Engineer: The target is a cupin from Thioflexithrix psekupsensis: MLLVKGNLFDTPSIPSASEHFEVLLQESGGQIERIISHHYASPPDFWYDSPQSEWVVLLRGQAALEFTDNTNTETILLNSGDYCRIAPRQRHRIAWTAENTLWLAVHFAESSPCD

The starting antibody Fv, numbered sequentially along each chain, is: VH: QVQLQESGAELVRPGASVKLSCKASGYTFTSYYINWVKQRPGQGLEWIGNINPKNGNTNYNQKFKDKATLTVDKSSNTAYIQLSSPTSEDSAVYYCTRLSNGILYWGQGTTLTVSA VL: DIQLTQSPALMSASPGEKVTMTCSASSSVRVLYWYQQKPRSSPKPWIYLGSRLQSGVPARFSGSGSGTSYSLTISSMEAEDAATYYCQQLGKYYWTFGGGTKLELK

Computed backbone of the complex, before any changes:
């Protein structure tokens, strides 16, 4: 088996106000994906609520994430090199991104099938 | 319980402006956008636009920018869509919808008929 | 604007058959919904985020895919599943709907 080498910074051009997702690795224990965001935000009133935990790092650009527990909303600014841990069922959304923002996201399966 | 109650069916003549309503209950009206969707008979769904009830800000599908005007009345928890200069192409069912916790709540739809 | 293309536009299936229909996006989307609509009824939310069933949706339904390619599968067709199914993406500025797949009972 030959190992496949890649470079996360070799990114395609994408339209403004959009994202591009690429699964880099999919295994039974989790998933690694590259995300490219170009002046993007999550749809109005939309919140992600994943049963998987997530670790995400911003490799290029800038972004703000919003987190909520339905009573309080917190905004976290991410610069290049910053990472964030997102707990299972932690509601979050993208408030905004800069142009050419590059993320690496790692999703973990929890031990419980009901996560 | 979240409810979006739309106004009753309308029959209008071409060119006679019409305003359809969507009354919200069971939640804080100003906390969620109201989206409007058009469906012509036997055809698919088209997004018209949305409105933020808190401040009145709107986003429109470019196709509807000169046709539809979205407004709200916070005192009555009601969203409105006004259609200017209706033609037969505007005969359709108009839905209002709201997103919360991954669930889209739909009104029952208002049938608009523009008679020739 | 992101375009959604559903395939096939029309299909039929006998009771017990496996049914698969697709929704292709012109560029990557993540917030994708599926709807079931029967004549003279409003669209019913069916699947959200490409794979999660709405409350009350029978377990024979499933959704899969990511990015530009999504599918809806019925593991075993039942008569009540005859309907038109729409996909929808939610974007930063706008929503887009696919043209629909009409599923008929054979």
């Amino acid at each position: 088996m030959l190992l496949v080498k890649g470079n996360l910074f070799d990114t395609p051009s994408i339209p403004s106000a959009s994202e591009h997702f690429e699964v880099l690795l999919q295994e039974s224990g989790g998933q690694i994906e590259r995300i490219i965001s170009h002046h993007y935000a999550s749809p109005p009133d939309f919140w992600y609520d994943s049963p998987q935990s997530e670790w995400v790092v911003l490799l290029r650009g800038q972004a703000a994430l919003e987190f909520t527990d339905n009573t309080n909303t917190e905004t976290i600014l991410l610069n290049s090199g910053d990472y964030c841990r997102i707990a299972p069922r932690q509601r979050h959304r993208i408030a905004w991104t800069a142009e050419n923002t590059l993320w690496l996201a790692v999703h973990f399966a929890e031990s419980s099938p009901c996560d | 319980q979240v409810q979006l109650q739309e106004s009753g069916a309308e029959l209008v003549r071409p060119g006679a402006s019409v305003k359809l309503s969507c009354k919200a209950s069971g939640y804080t009206f100003t906390s969620y956008y109201i989206n409007w969707v058009k469906q012509r008979p036997g055809q698919g769904l088209e997004w018209i636009g949305n409105i933020n009830p808190k401040n009145g800000n709107t986003n429109y599908n470019q196709k509807f920018k000169d046709k539809a005007t979205l407004t709200v009345d916070k005192s009555s928890n009601t969203a409105y869509i006004q259609l200017s200069s209706p033609t037969s192409e505007d005969s359709a069912v108009y839905y209002c919808t709201r997103l919360s916790n991954g669930i889209l709540y739909w009104g029952q739809g208002t049938t608009l008929t523009v008679s020739a | 604007d992101i375009q959604l293309t559903q395939s096939p536009a029309l299909m039929s299936a006998s009771p017990g058959e496996k049914v698969t229909m697709t929704c292709s996006a012109s560029s990557s989307v993540r917030v994708l919904y599926w709807y079931q609509q029967k004549p003279r009824s409003s669209p019913k939310p069916w699947i959200y985020l490409g794979s999660r069933l709405q409350s009350g949706v029978p377990a024979r339904f499933s959704g899969s895919g990511s990015g530009t390619s999504y599918s809806l599968t019925i593991s075993s067709m039942e008569a009540e599943d005859a309907a038109t199914y729409y996909c929808q993406q939610l974007g930063k500025y706008y929503w887009t709907f696919g043209g629909g797949t009409k599923l008929e009972l054979k």

Analyst: All structures and binding outcomes here are computer predictions rather than measurements.

Engineer: Should I expect VL Arg30Tyr with VL Lys92Ser to leave binding intact, or change it?

Analyst: Change it, much for the worse, the model predicts. In the parent, VL Arg30 in CDR-L1 lies against the target's Phe21 and Tyr48 and forms a salt bridge with Glu33. VL Lys92 in CDR-L3 touches the target's Ala17, Tyr40 and Ala41 and hydrogen-bonds to the His39 backbone. The variant has no reliable pose, perhaps because both long, positive side chains are gone.

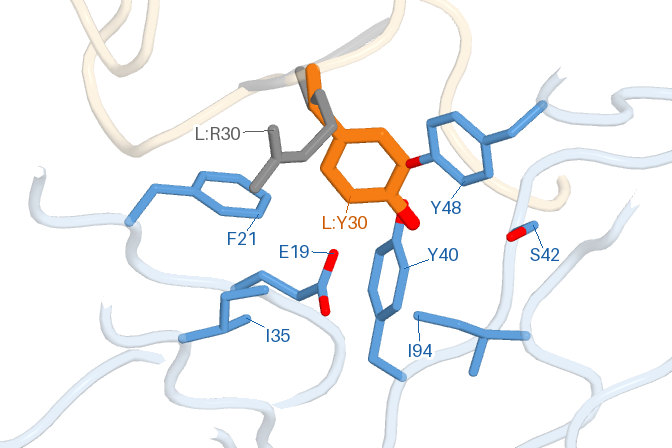
VL Arg30Tyr overlaid on the parent's pose near the target's Phe21, Tyr40 and Tyr48, with the old side chain gray, the new orange and target residues blue. Each close-up shows one of several predicted models, with close polar atoms joined by dashes; some don't hold up in repeat predictions, and the text doesn't count them.

Engineer: State whether VH Asn50Asp with VL Arg30His is favourable or unfavourable.

Analyst: Strongly unfavourable in prediction. VH Asn50 in CDR-H2 only grazes the target's Pro44, while histidine at VL 30, shorter and mostly neutral, would poorly replace the salt bridge. With no dependable pose, that remains inference.

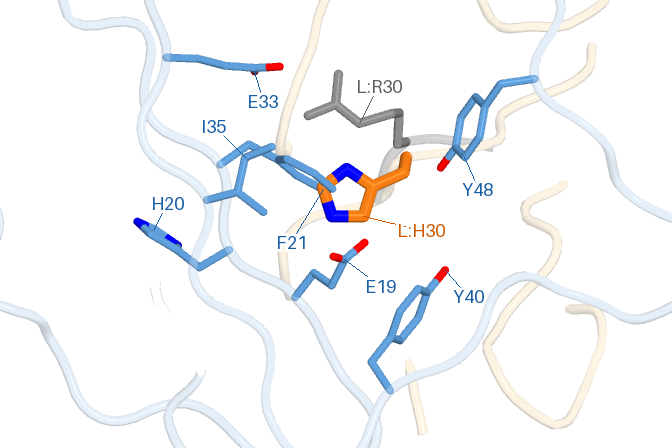
VL Arg30His overlaid on the parent's pose near the target's Phe21, Glu33 and Tyr48.

Engineer: Does the variant with VL Leu90Thr and VL Tyr93Arg gain or lose affinity?

Analyst: It loses a great deal of predicted affinity. In the parent, these CDR-L3 residues rest on the target's Pro43 and Ala17, respectively. Both swaps make nonpolar contact points more polar, but the model cannot place the variant convincingly.

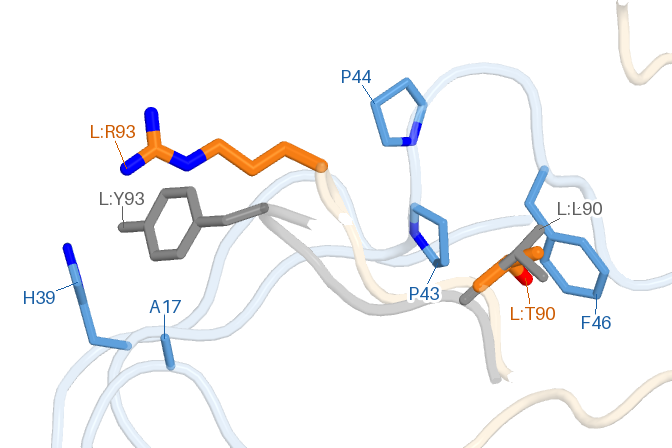
VL Leu90Thr and VL Tyr93Arg overlaid on the parent's pose near the target's Ala17 and Pro43.

Engineer: Estimate whether VL Val31Trp with VL Lys92His improves, impairs or maintains binding.

Analyst: Likely impairs it severely. VL Val31 in CDR-L1 fits against the target's Pro43 and Phe46, where tryptophan may be too bulky, and histidine may not reach the His39 backbone as lysine does. No trustworthy pose emerges to check either idea.

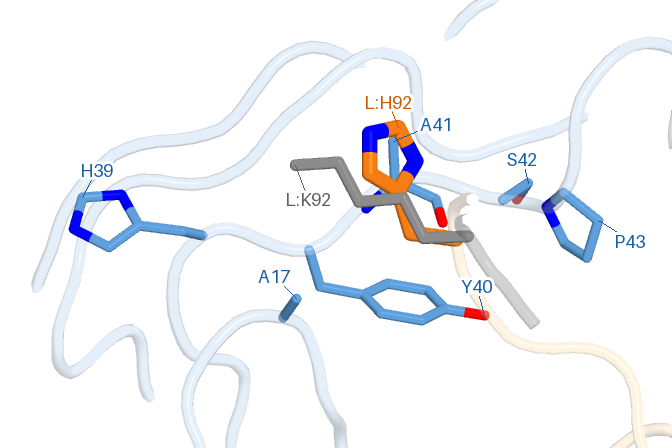
VL Lys92His beside the target's Ala17, His39, Tyr40 and Ala41.

Engineer: Should I expect VH Gly102Thr with VL Tyr93Arg to change binding?

Analyst: Yes, for the better in prediction, and this becomes the parent. Threonine in CDR-H3 meets the target's Phe46, where glycine made no stable contact. Neighbouring VH Asn101 trades its hydrogen bond to the target's Arg91 for backbone pairing with Asp45 and Trp47. VL Arg93 gives up the Ala17 contact, yet is tolerated here, which casts suspicion on VL Leu90Thr in the earlier pairing.

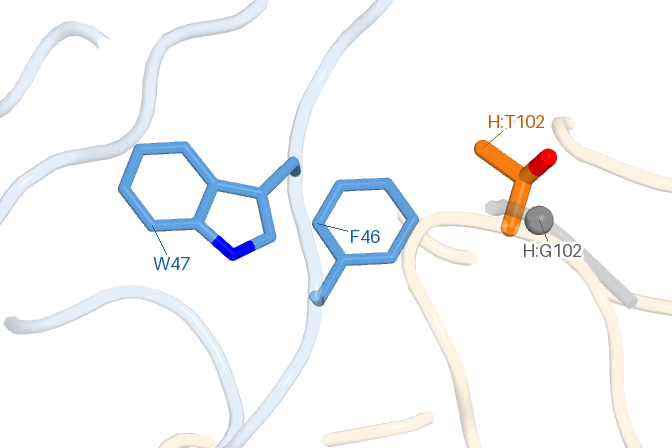
VH Gly102Thr beside the target's Phe46 and Trp47.

Engineer: Is VH Tyr33Trp with VL Arg30His favourable or unfavourable?

Analyst: Highly unfavourable, as modelled. Tryptophan in CDR-H1 keeps tyrosine's packing on the target's Pro44 and backbone hydrogen bond to Asp45. VL His30 still touches the target's Phe21 and Tyr48 but loses the Glu33 salt bridge, and VL Arg52 lets go of the target's Asp49 backbone. Both VL Arg30His variants fare badly, suggesting the charge pair matters.

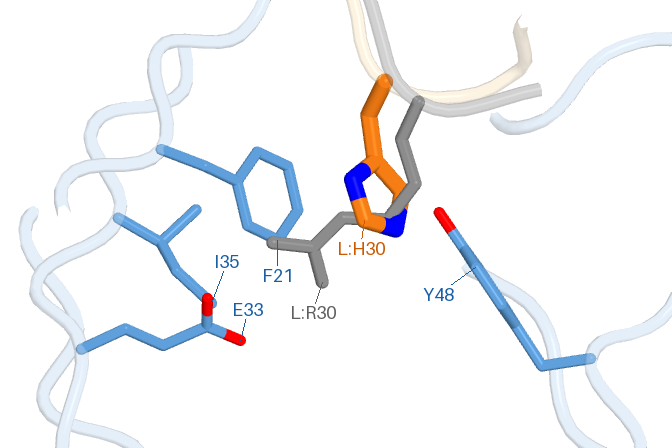
VL Arg30His beside the target's Phe21, Glu33 and Tyr48.

Engineer: Explain whether VH Tyr33Arg with VL Lys92Arg gains or loses affinity.

Analyst: It loses predicted affinity. VH Arg33 retains the contacts with the target's Pro44 and Asp45, and VL Arg92 keeps lysine's partners while adding the target's Tyr40. The contacts don't explain the drop.

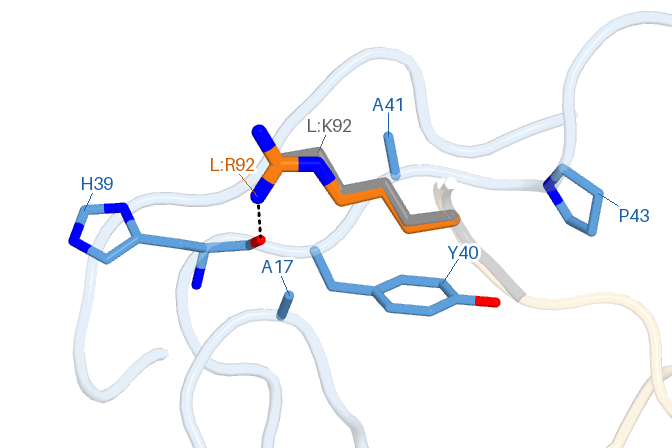
VL Lys92Arg beside the target's Ala17, His39, Tyr40 and Ala41.

Engineer: Estimate the effect of VH Ser31Arg with VL Ser28Ala.

Analyst: Likely impairs binding. VH 31 in CDR-H1 only brushes the target's Asp45 either way, so the new charge finds no salt bridge. VL 28 in CDR-L1 shifts from the target's His20 to Phe21 and sheds its hydroxyl, possibly a cost where hydrogen-bond partners are close.

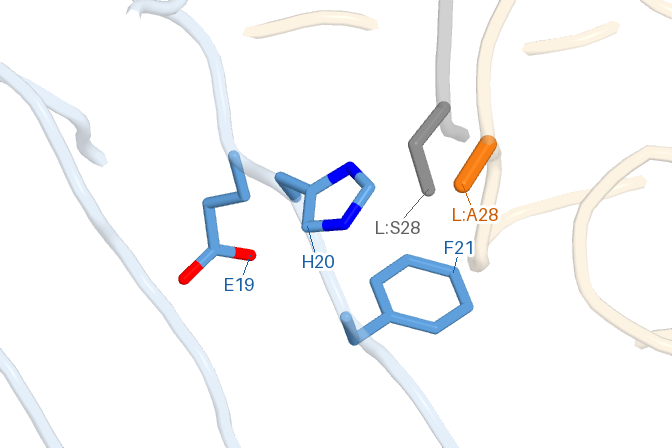
VL Ser28Ala beside the target's His20 and Phe21.

Engineer: Should I expect VH Asn101Tyr with VL Ser28Gln to leave binding intact?

Analyst: Expect a change for the better, making this the new parent. VH Tyr101 keeps the backbone pairing and the packing on the target's Trp47 and Arg91, and adds a hydrogen bond to Asn70. Where serine just touched the target's His20, VL Gln28 hydrogen-bonds to it and to the Phe21 backbone. Longer polar side chains seem to suit both spots, though their contributions can't be separated.

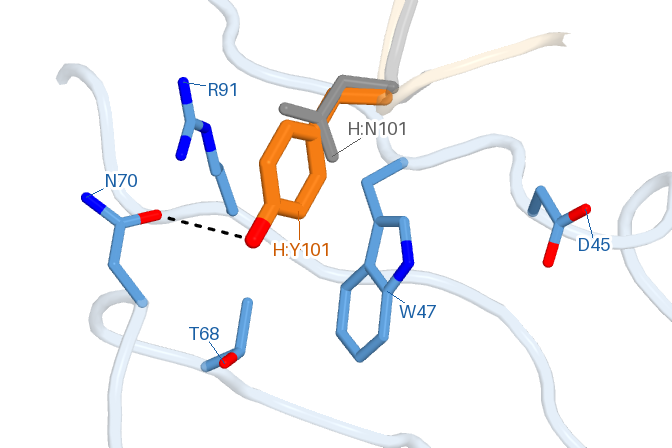
VH Asn101Tyr beside the target's Asp45, Trp47, Asn70 and Arg91.

Engineer: State whether VH Tyr33Ser with VL Arg52Thr is favourable or unfavourable.

Analyst: Unfavourable, by prediction. Serine keeps the backbone hydrogen bond to the target's Asp45 but no longer covers Pro44. Threonine in CDR-L2 forfeits arginine's salt bridge and hydrogen bond with the target's Asp49. Removing a positive charge near the target's Arg89 apparently doesn't compensate.

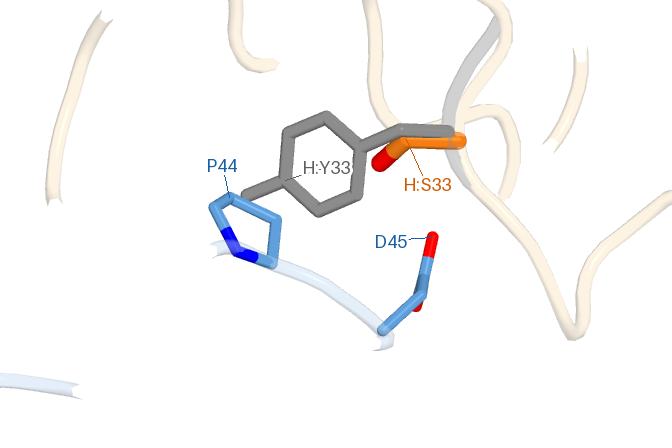
VH Tyr33Ser beside the target's Pro44 and Asp45.

Engineer: Does VH Tyr33Arg with VL Gln54Met gain or lose affinity?

Analyst: Neither; predicted affinity is about conserved, and the parent stays. Arginine's long chain covers the target's Pro44 in place of the ring, and the backbone bond to Asp45 persists. VL 54 in CDR-L2 makes no lasting contact either way. This hints that VL Lys92Arg caused the earlier drop, although the parent and the accompanying swap differ.

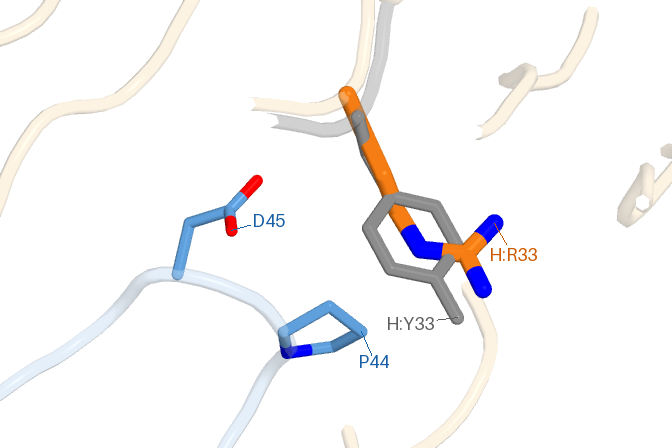
VH Tyr33Arg beside the target's Pro44 and Asp45.

Engineer: Estimate whether VL Tyr33Trp with VL Gly91Leu improves, impairs or maintains binding.

Analyst: Likely impairs it greatly. Tryptophan in CDR-L1 still meets the target's Phe46, and VL 91 in CDR-L3 goes from skimming the target's Pro43 and Pro44 to skimming Tyr40. But VH Thr102 loses the target's Phe46, VL Val31 its Tyr48, and VL Lys92 its His39 hydrogen bond. The added bulk may displace these neighbours.

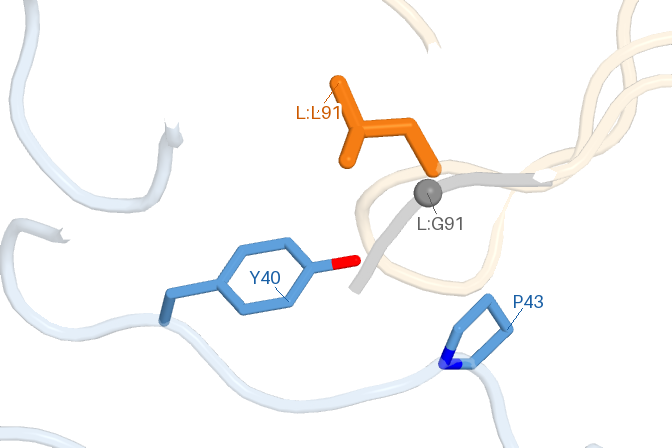
VL Gly91Leu beside the target's Tyr40 and Pro43.

Engineer: Should I expect VL Arg30Val with VL Tyr48Phe to change binding?

Analyst: Yes, with a large predicted loss. Valine touches the target's Glu19, Phe21 and Tyr40 but abandons Glu33 and Tyr48, and VL Gln28 loses its hydrogen bonds. VL 48, in the framework, drops a faint contact with the target's Asp49. Again, packing at VL 30 seems no substitute for the salt bridge.

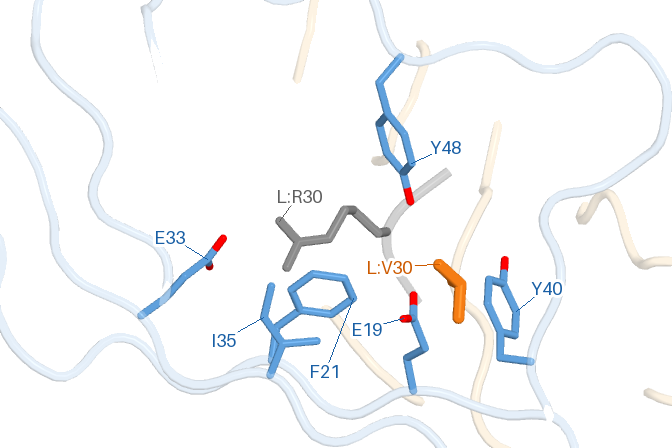
VL Arg30Val beside the target's Glu19, Phe21, Glu33 and Tyr40.

Engineer: Is VL Gln54Met with VL Leu90Met favourable or unfavourable?

Analyst: Favourable in the model, and both swaps carry forward. VL Met90 rests on the target's Pro43 as leucine did, VL Met54 stays out of steady contact, and VL Tyr48 gains a hydrogen bond to the target's Asp49. Flexible, nonpolar methionine may fit the proline better, but neither swap is tested alone.

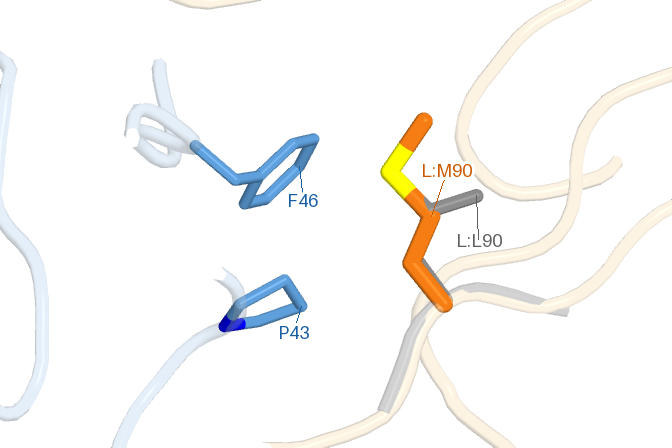
VL Leu90Met beside the target's Pro43 and Phe46.

Engineer: Explain whether VL Tyr33Leu with VL Arg52Phe gains or loses affinity.

Analyst: It loses affinity, the model suggests. Leucine misses the target's Phe46, which tyrosine contacted. Phenylalanine settles on the target's Pro51 and Gln52, giving up arginine's bonds to Asp49 and Ser50. VH Tyr101 also loses its backbone bond to the target's Asp45. The new nonpolar contact seems a poor trade.

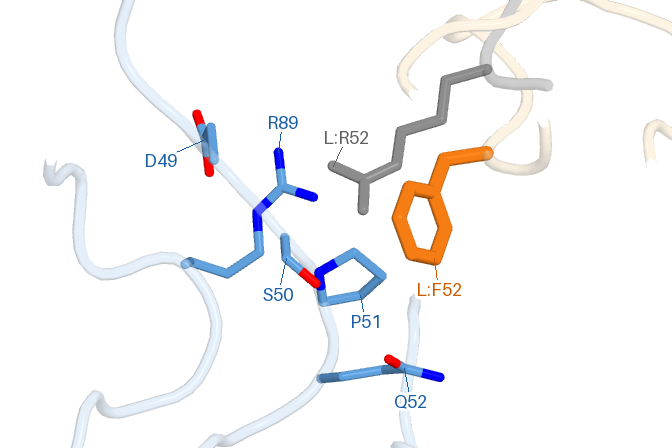
VL Arg52Phe beside the target's Asp49, Ser50, Pro51 and Gln52.

Engineer: Which design is best overall?

Analyst: The current parent, predicted to bind far better than the start, with a confidently modelled interface. It carries VH Asn101Tyr and Gly102Thr, plus VL Ser28Gln, Gln54Met, Leu90Met and Tyr93Arg: VH: QVQLQESGAELVRPGASVKLSCKASGYTFTSYYINWVKQRPGQGLEWIGNINPKNGNTNYNQKFKDKATLTVDKSSNTAYIQLSSPTSEDSAVYYCTRLSYTILYWGQGTTLTVSA VL: DIQLTQSPALMSASPGEKVTMTCSASSQVRVLYWYQQKPRSSPKPWIYLGSRLMSGVPARFSGSGSGTSYSLTISSMEAEDAATYYCQQMGKRYWTFGGGTKLELK

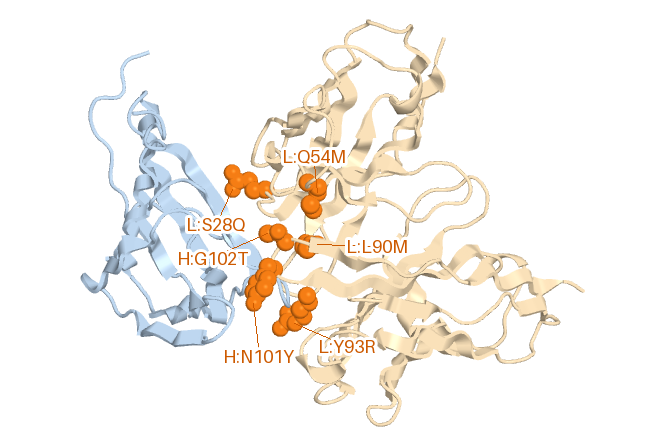
The whole final complex, with the target pale blue, the binder pale orange and side chains that differ from the start as orange spheres.

Engineer: What does this target want from a binder?

Analyst: The predictions favour close coverage of its Pro43 to Tyr48 loop. That means valine at VL 31, tyrosine at VL 33, leucine at VH 99 and VL 49, and threonine at VH 102 around the target's Phe46. VL Met90 covers its Pro43, and tyrosine or perhaps arginine at VH 33 covers its Pro44.

Around that patch they favour polar side chains with reach: VL Arg30 for the target's Glu33, VL Arg52 and VL Tyr48 for its Asp49, VL Lys92 for its His39 backbone, VL Gln28 for its His20 and Phe21, and VH Tyr101 for its Asn70.

They argue against replacing VL Arg30, Arg52 or Lys92, adding bulk at VL 31, 33 or 91, and putting small polar residues at VL 90 or VH 33. Since every variant pairs two swaps, each preference is an inference.